Scientist: How does a nanobody grip a small helical protein whose surface mixes greasy side chains, tyrosine rings, charges and exposed backbone? Our target is a sigma factor-like helix-turn-helix DNA-binding protein from Mycolicibacter.

Target sequence: MTTDDQARLRFDSASSALHRDLTPNRTTVAAALAQLSAEHRTLLHRAYYYGWSTEQIAVDLEIAEGSVKTQLHYALRTLQQTLRDMGPVP

Starting nanobody: QVQLQESGGGLEQPGGSLRLSCATSGVTSGINAIGWYRQAPGKQRELVATFLFLDLIGYADFVEGRFTISRDNAKNTVYLQMNGLRPEDTAVYYCHARKYDPGTREFYDYWGQGTQVTVSS

The predicted pose of the binder on its target:
Amino acid sequence: MTTDDQARLRFDSASSALHRDLTPNRTTVAAALAQLSAEHRTLLHRAYYYGWSTEQIAVDLEIAEGSVKTQLHYALRTLQQTLRDMGPVP
Amino acid sequence: QVQLQESGGGLEQPGGSLRLSCATSGVTSGINAIGWYRQAPGKQRELVATFLFLDLIGYADFVEGRFTISRDNAKNTVYLQMNGLRPEDTAVYYCHARKYDPGTREFYDYWGQGTQVTVSS
Repeated sequence: MTTDDQARLRFDSASSALHRDLTPNRTTVAAALAQLSAEHRTLLHRAYYYGWSTEQIAVDLEIAEGSVKTQLHYALRTLQQTLRDMGPVP
Repeated sequence: QVQLQESGGGLEQPGGSLRLSCATSGVTSGINAIGWYRQAPGKQRELVATFLFLDLIGYADFVEGRFTISRDNAKNTVYLQMNGLRPEDTAVYYCHARKYDPGTREFYDYWGQGTQVTVSS
């Protein structure tokens, strides 16, 4: 499970030469995502790569929707804190 | 209260190119996904390409390197460059943004009106 979920969260971050603004140049978001638990990465993958609702995620994972909302809250808070701890790219 | 406005659709021949634009306005804080979906007649809406969490990019497998998502933050615009167009790319293309509000613990999804892309067979 974790290896397959990690592979699915490794999106192609190489942009074309077109209109890539001055974004962080070290894939800081990718590094922060790698620090999450496999369960949190799965939730974020379903929510953002698949674009699923919390209800759809709950059906897929066979857990209550309230638990999905709680776990997503913590996954996103953890990601945000991890990004903050990395700070702006020097 | 995010507004999304697409432009750039049209009719093309196989192998042709189009560039779609999505102008964004309104309160954009909390948007963790912004990108493109498409819907062909009788099919479900499906992801094409999206920015995730500032700078990660996701593409659907069917894109196969033919499309490129980009953005110009000074213009608040997200682009989809579509090359190597095929008849199966015929669909309405929608700009989409997903906002997460930690106070309500809800997702809020915003959609543009759509722009038609037609690739002749």

Colleague: It has to cover the nonpolar parts while giving buried polar groups a partner. Every structure and change in binding here is computed, not measured. Numbering runs sequentially along each chain, without an antibody scheme.

Scientist: Is Pro102→Arg with Phe107→Asn, both in the binder's CDR3, an upgrade?

Colleague: No, a large predicted downgrade. Pro102 only grazes the target's His73, but Phe107 rests against its Ala47, Tyr48, Thr54 and Leu72. The variant has no reliable pose, and this pair can't tell us which mutation is responsible.

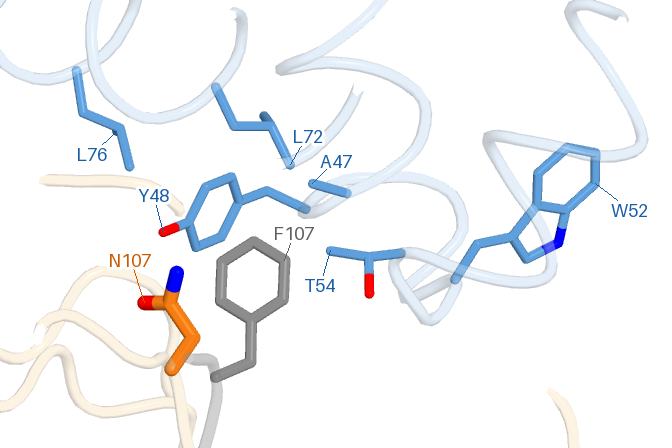
Phe107→Asn, overlaid on the earlier pose near target Ala47, Tyr48, Thr54 and Leu72, with the old side chain gray, the new one orange and target residues blue. Here and below, any dashes link polar atoms that lie close in one sampled model; the discussion ignores those that don't recur across predictions.

Scientist: Does Phe107→Asn alone compromise recognition of the target?

Colleague: Yes, predicted recognition suffers badly, again without a trustworthy pose. In the starting design, a small polar amide apparently can't replace the ring's broad nonpolar contact.

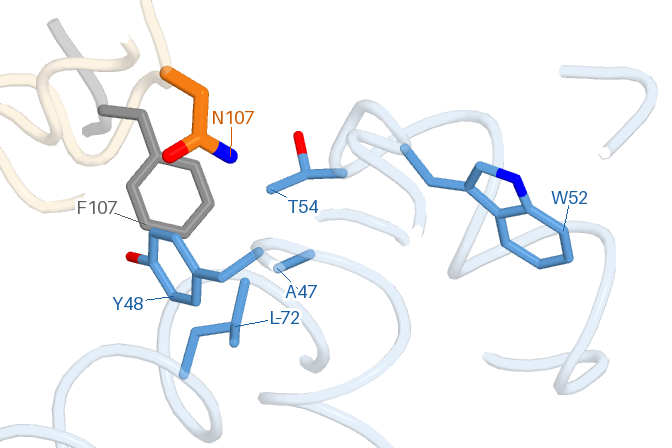
Phe107→Asn beside target Ala47, Tyr48, Thr54 and Leu72.

Scientist: In which direction does Ala33→Leu, in CDR1, push binding?

Colleague: Downward, in the prediction. Both side chains touch the target's Tyr48, but with leucine the binder's Asn32 loses its hydrogen bond to that tyrosine. Binder Leu56 and Ile57 also come away from target Ala30 and Ser15. The extra bulk may disturb the surrounding fit.

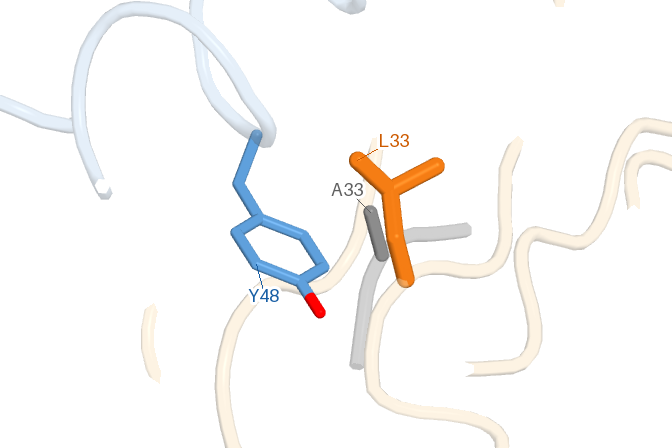
Ala33→Leu beside target Tyr48.

Scientist: Assuming a variant with Leu52→Ile in CDR2 and Glu106→Asp in CDR3 were built, would it beat the starting design?

Colleague: Most likely, yes, by the prediction, and it becomes the current lead. Ile52 keeps leucine's contacts with target Phe11 and Tyr48 and adds Tyr49. The shorter Asp106 retains the salt bridge to target Lys69, lies against that side chain and gains a hydrogen bond to Thr54. The pose shifts, and binder Asp55 meets target Asn25. Either mutation could be contributing.

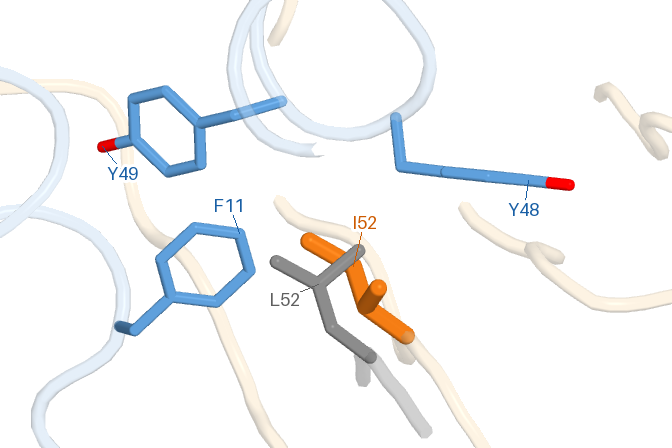
Leu52→Ile among target Phe11, Tyr48 and Tyr49.

Scientist: How does Asp55→Met in CDR2, together with Arg98→Ile in CDR3, alter the interaction?

Colleague: The predicted interaction is greatly diminished, and no dependable pose emerges. In the current lead, Asp55 touches target Asn25 and Arg26 and hydrogen-bonds to the latter's backbone. Arg98 bonds to the backbone of target Ala47, Gly51 and Trp52. Nonpolar side chains can't reproduce those bonds, a plausible cause, though the two losses aren't separated.

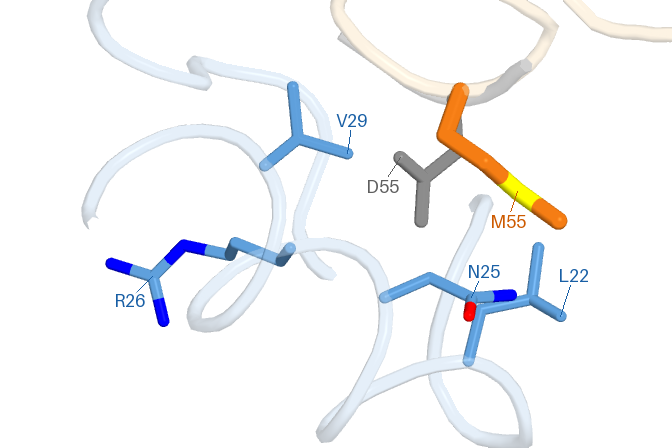
Asp55→Met, overlaid on the earlier pose near target Asn25, Arg26 and Val29.

Scientist: Is Leu56→Phe, in CDR2, an upgrade?

Colleague: No, more of a predicted sidegrade, so leucine stays. It touches target Phe11 and Val29, and the ring extends that to Ala30, Leu33 and Tyr49. However, binder Phe53 loses target Leu44, and Asp55 loses its bond to the Arg26 backbone. The gains and losses may cancel.

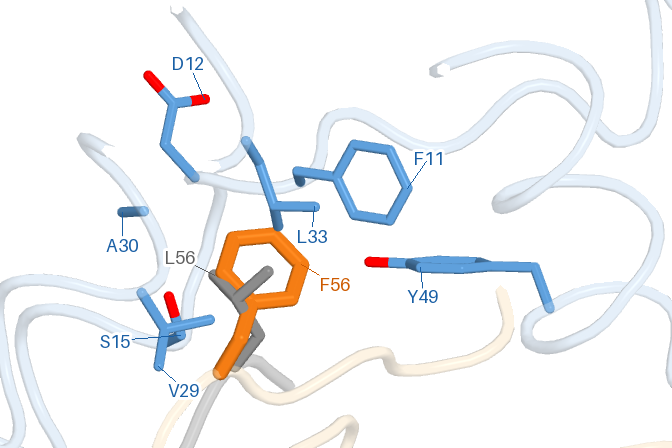
Leu56→Phe near target Phe11, Val29, Ala30, Leu33 and Tyr49.

Scientist: Does Asn32→His, in CDR1, compromise recognition?

Colleague: No, predicted recognition improves, and this becomes the current lead. Histidine keeps asparagine's contact and hydrogen bond with target Tyr48 and also reaches Leu76. Its ring offers both polar atoms and a flat face, which may suit a tyrosine beside a leucine. The gain comes even though binder Ala33 eases off Tyr48 and Asp55 loses its hold on target Asn25 and the Arg26 backbone.

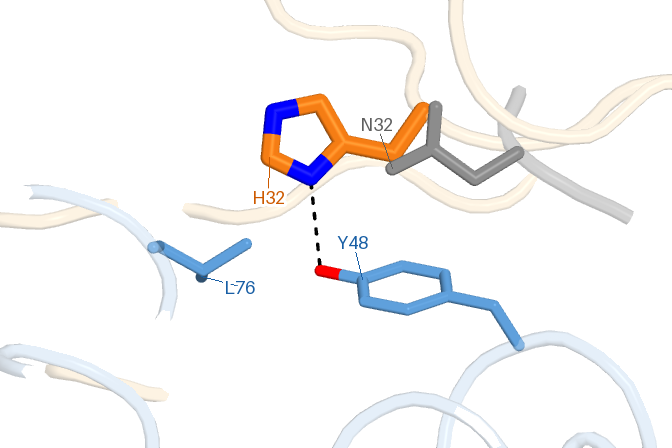
Asn32→His beside target Tyr48 and Leu76.

Scientist: Which way does Arg105→Lys, in CDR3, push binding?

Colleague: Nowhere; computed binding stays about level, and arginine is kept. The pose moves, but both side chains lie against target Lys69 and His73. Either long, positively charged residue seems to serve.

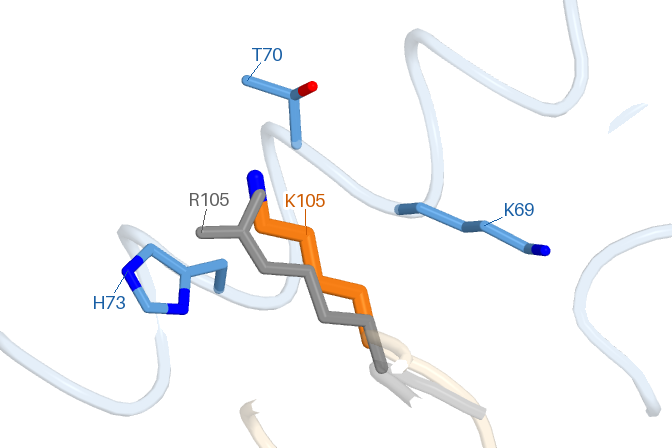
Arg105→Lys near target Lys69, Thr70 and His73.

Scientist: If the Ala33→Val variant were built, would it beat the current lead?

Colleague: Probably not; it is predicted to fall short. Valine presses on target Tyr48, which alanine now only brushes, and binder Ile52 regains target Phe11. But the pose shifts, and binder Arg98 no longer leans on Tyr48. As with leucine, added bulk here may cost its neighbours their fit.

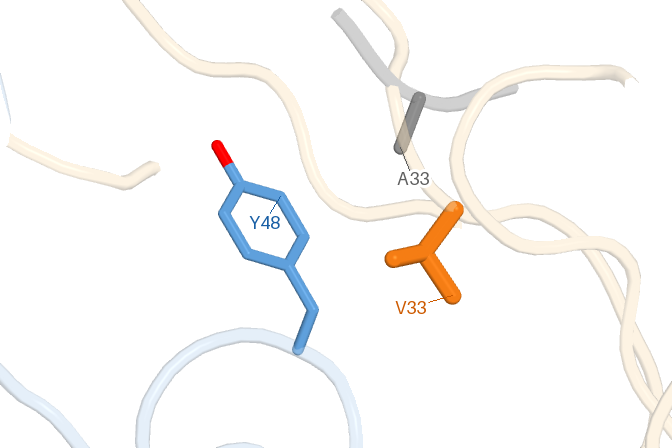
Ala33→Val beside target Tyr48.

Scientist: What does reverting both His32→Asn and Ile52→Leu do to the interaction?

Colleague: It is diminished in the prediction. Asn32 still bonds to target Tyr48 but gives up Leu76, while binder Ala33 settles back against Tyr48. Leu52 touches target Tyr48 and Tyr49 just as isoleucine does. That points toward position 32, consistent with histidine's earlier gain, without clearing position 52.

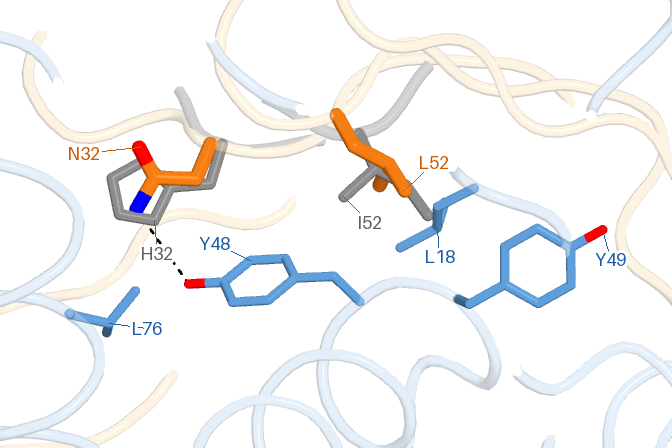
His32→Asn and Ile52→Leu near target Tyr48, Tyr49 and Leu76.

Scientist: Is Ile57→Thr in CDR2, paired with Tyr100→Arg in CDR3, an upgrade?

Colleague: No, a steep predicted downgrade, with no credible pose. Ile57 only skims target Leu22, whereas Tyr100 rests on target Leu76. Replacing a ring with a charge next to leucine looks the likelier problem, but that is an inference from a double mutation.

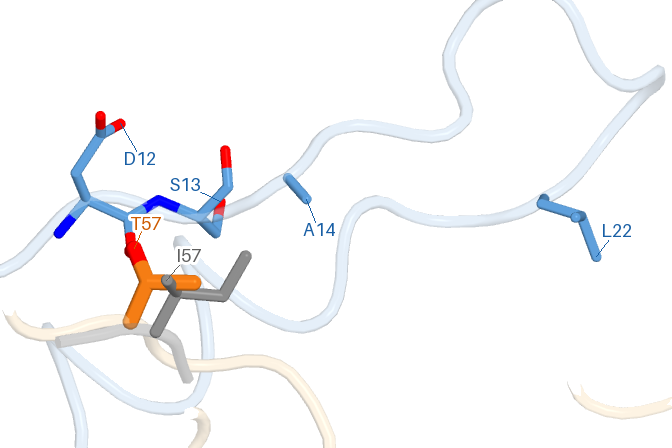
Ile57→Thr near target Asp12, Ser13, Ala14 and Leu22.

Scientist: Does His32→Asn with Ile57→Gln compromise recognition?

Colleague: Yes, predicted recognition is compromised. Position 32 again loses target Leu76, and Gln57 trades a faint touch on target Leu22 for one on Phe11. Binder Ala33, Ile52 and Asp106 pick up contacts with target Tyr48, Phe11 and Thr54 respectively, yet these don't compensate. Losing histidine could account for the drop, leaving glutamine's effect uncertain.

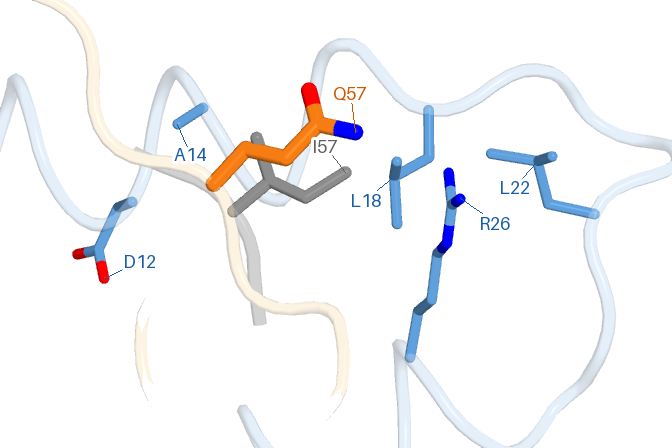
Ile57→Gln near target Asp12, Ala14, Leu18 and Leu22.

Scientist: In which direction does Arg105→Gln move binding?

Colleague: Downward, as modelled. Glutamine touches the same target residues, Lys69 and His73, so the contacts don't explain it. Since lysine is tolerated, length or positive charge may matter, although no salt bridge appears.

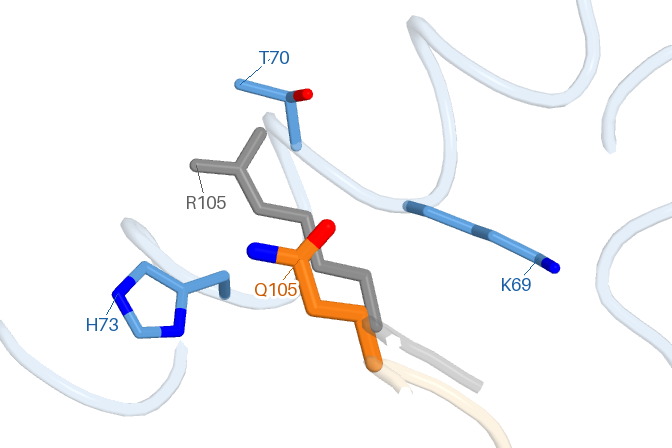
Arg105→Gln near target Lys69, Thr70 and His73.

Scientist: Would a Tyr100→Ser variant outdo the current lead?

Colleague: Probably not; it is expected to fall far short. Tyrosine covers target Leu76, while serine hardly reaches Leu76 or Tyr48. Binder His32 also loses its hydrogen bond to Tyr48, though Ala33 gains contact there. The ring probably both shields the leucine and supports nearby interactions, which would fit the result with arginine too.

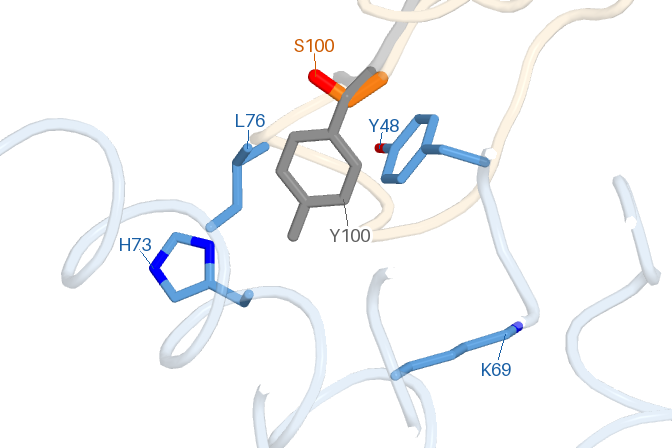
Tyr100→Ser near target Tyr48, His73 and Leu76.

Scientist: How does Arg98→Ser alter the interaction?

Colleague: The predicted interaction is sharply diminished, and the pose becomes unreliable. Arginine lies against target Tyr48 and Gly51 and can donate several hydrogen bonds to the backbone where a helix turns into a loop, at Ala47, Gly51 and Trp52. Serine is polar but presumably too short to do that. Isoleucine would miss those bonds as well.

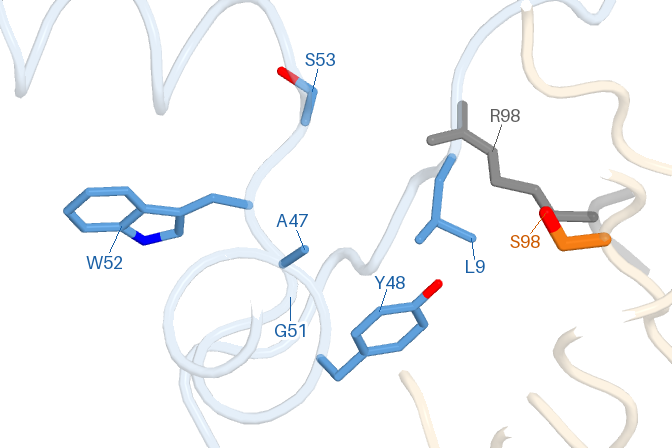
Arg98→Ser near target Ala47, Tyr48, Gly51 and Trp52.

Scientist: Is Ala33→Val together with Phe107→Asn an upgrade?

Colleague: Yes, a predicted upgrade, and it becomes the current lead. Val33 firms up alanine's light contact with target Tyr48. Asn107 gives up the ring's contacts with Ala47, Thr54 and Leu72, but stays against Tyr48 and hydrogen-bonds to it, while binder His32 loses its own bond there. In the shifted pose, binder Tyr100 reaches target Leu72 and Asp55 bonds to the Thr28 backbone, though Asp106 comes near the like-charged target Glu65.

Each mutation lowers predicted binding when made alone, so the smaller residue at 107 may make room for valine. But Asn107 alone appears only in the starting design, so the intervening mutations could matter too.

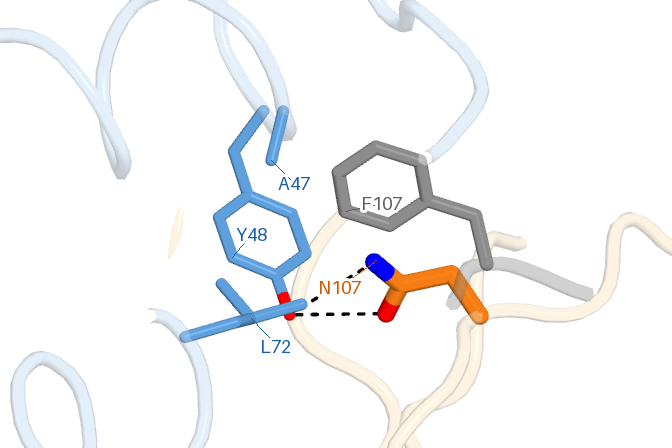
Phe107→Asn, with the old binder overlaid on the new pose, near target Ala47, Tyr48 and Leu72.

Scientist: Which design comes out best overall?

Colleague: That one, carrying Asn32→His, Ala33→Val, Leu52→Ile, Glu106→Asp and Phe107→Asn. It is predicted to bind far better than the start, and its interface is modelled with confidence.

Final nanobody: QVQLQESGGGLEQPGGSLRLSCATSGVTSGIHVIGWYRQAPGKQRELVATFIFLDLIGYADFVEGRFTISRDNAKNTVYLQMNGLRPEDTAVYYCHARKYDPGTRDNYDYWGQGTQVTVSS

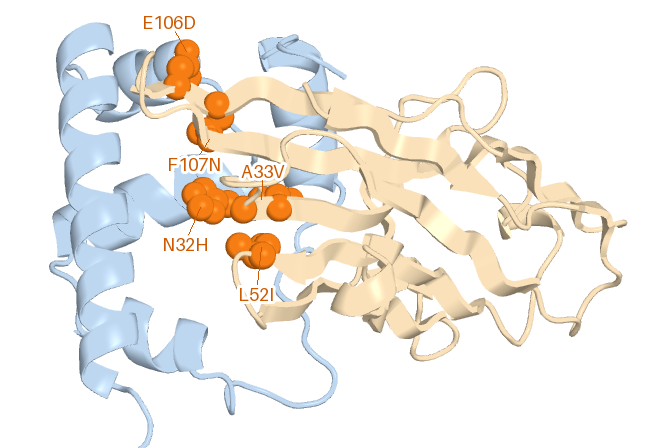
The whole final complex, with the target pale blue, the binder pale orange and side chains that differ from the start as orange spheres.

Scientist: So what does this target want from a binder?

Colleague: The predictions favor surrounding its Tyr48, here with binder His32, Val33, Ile52, Phe53, Arg98 and Asn107. They favor arginine at 98 to bond with the target's backbone, and rings at 32 and 100 to cover its Leu76. Nonpolar CDR2 residues sit against target Val29 and Tyr49, with leucine or phenylalanine serving equally at 56. Near target Lys69, the models keep an acid at 106 for the salt bridge and prefer arginine or lysine to glutamine at 105.

They argue against shortening 98 or 100, or stripping their bonding and aromatic character. They also disfavor enlarging 33 or removing the ring at 107 in isolation, since valine and asparagine help only in the design that has both. Extra contacts at one position count for little if its neighbours lose theirs.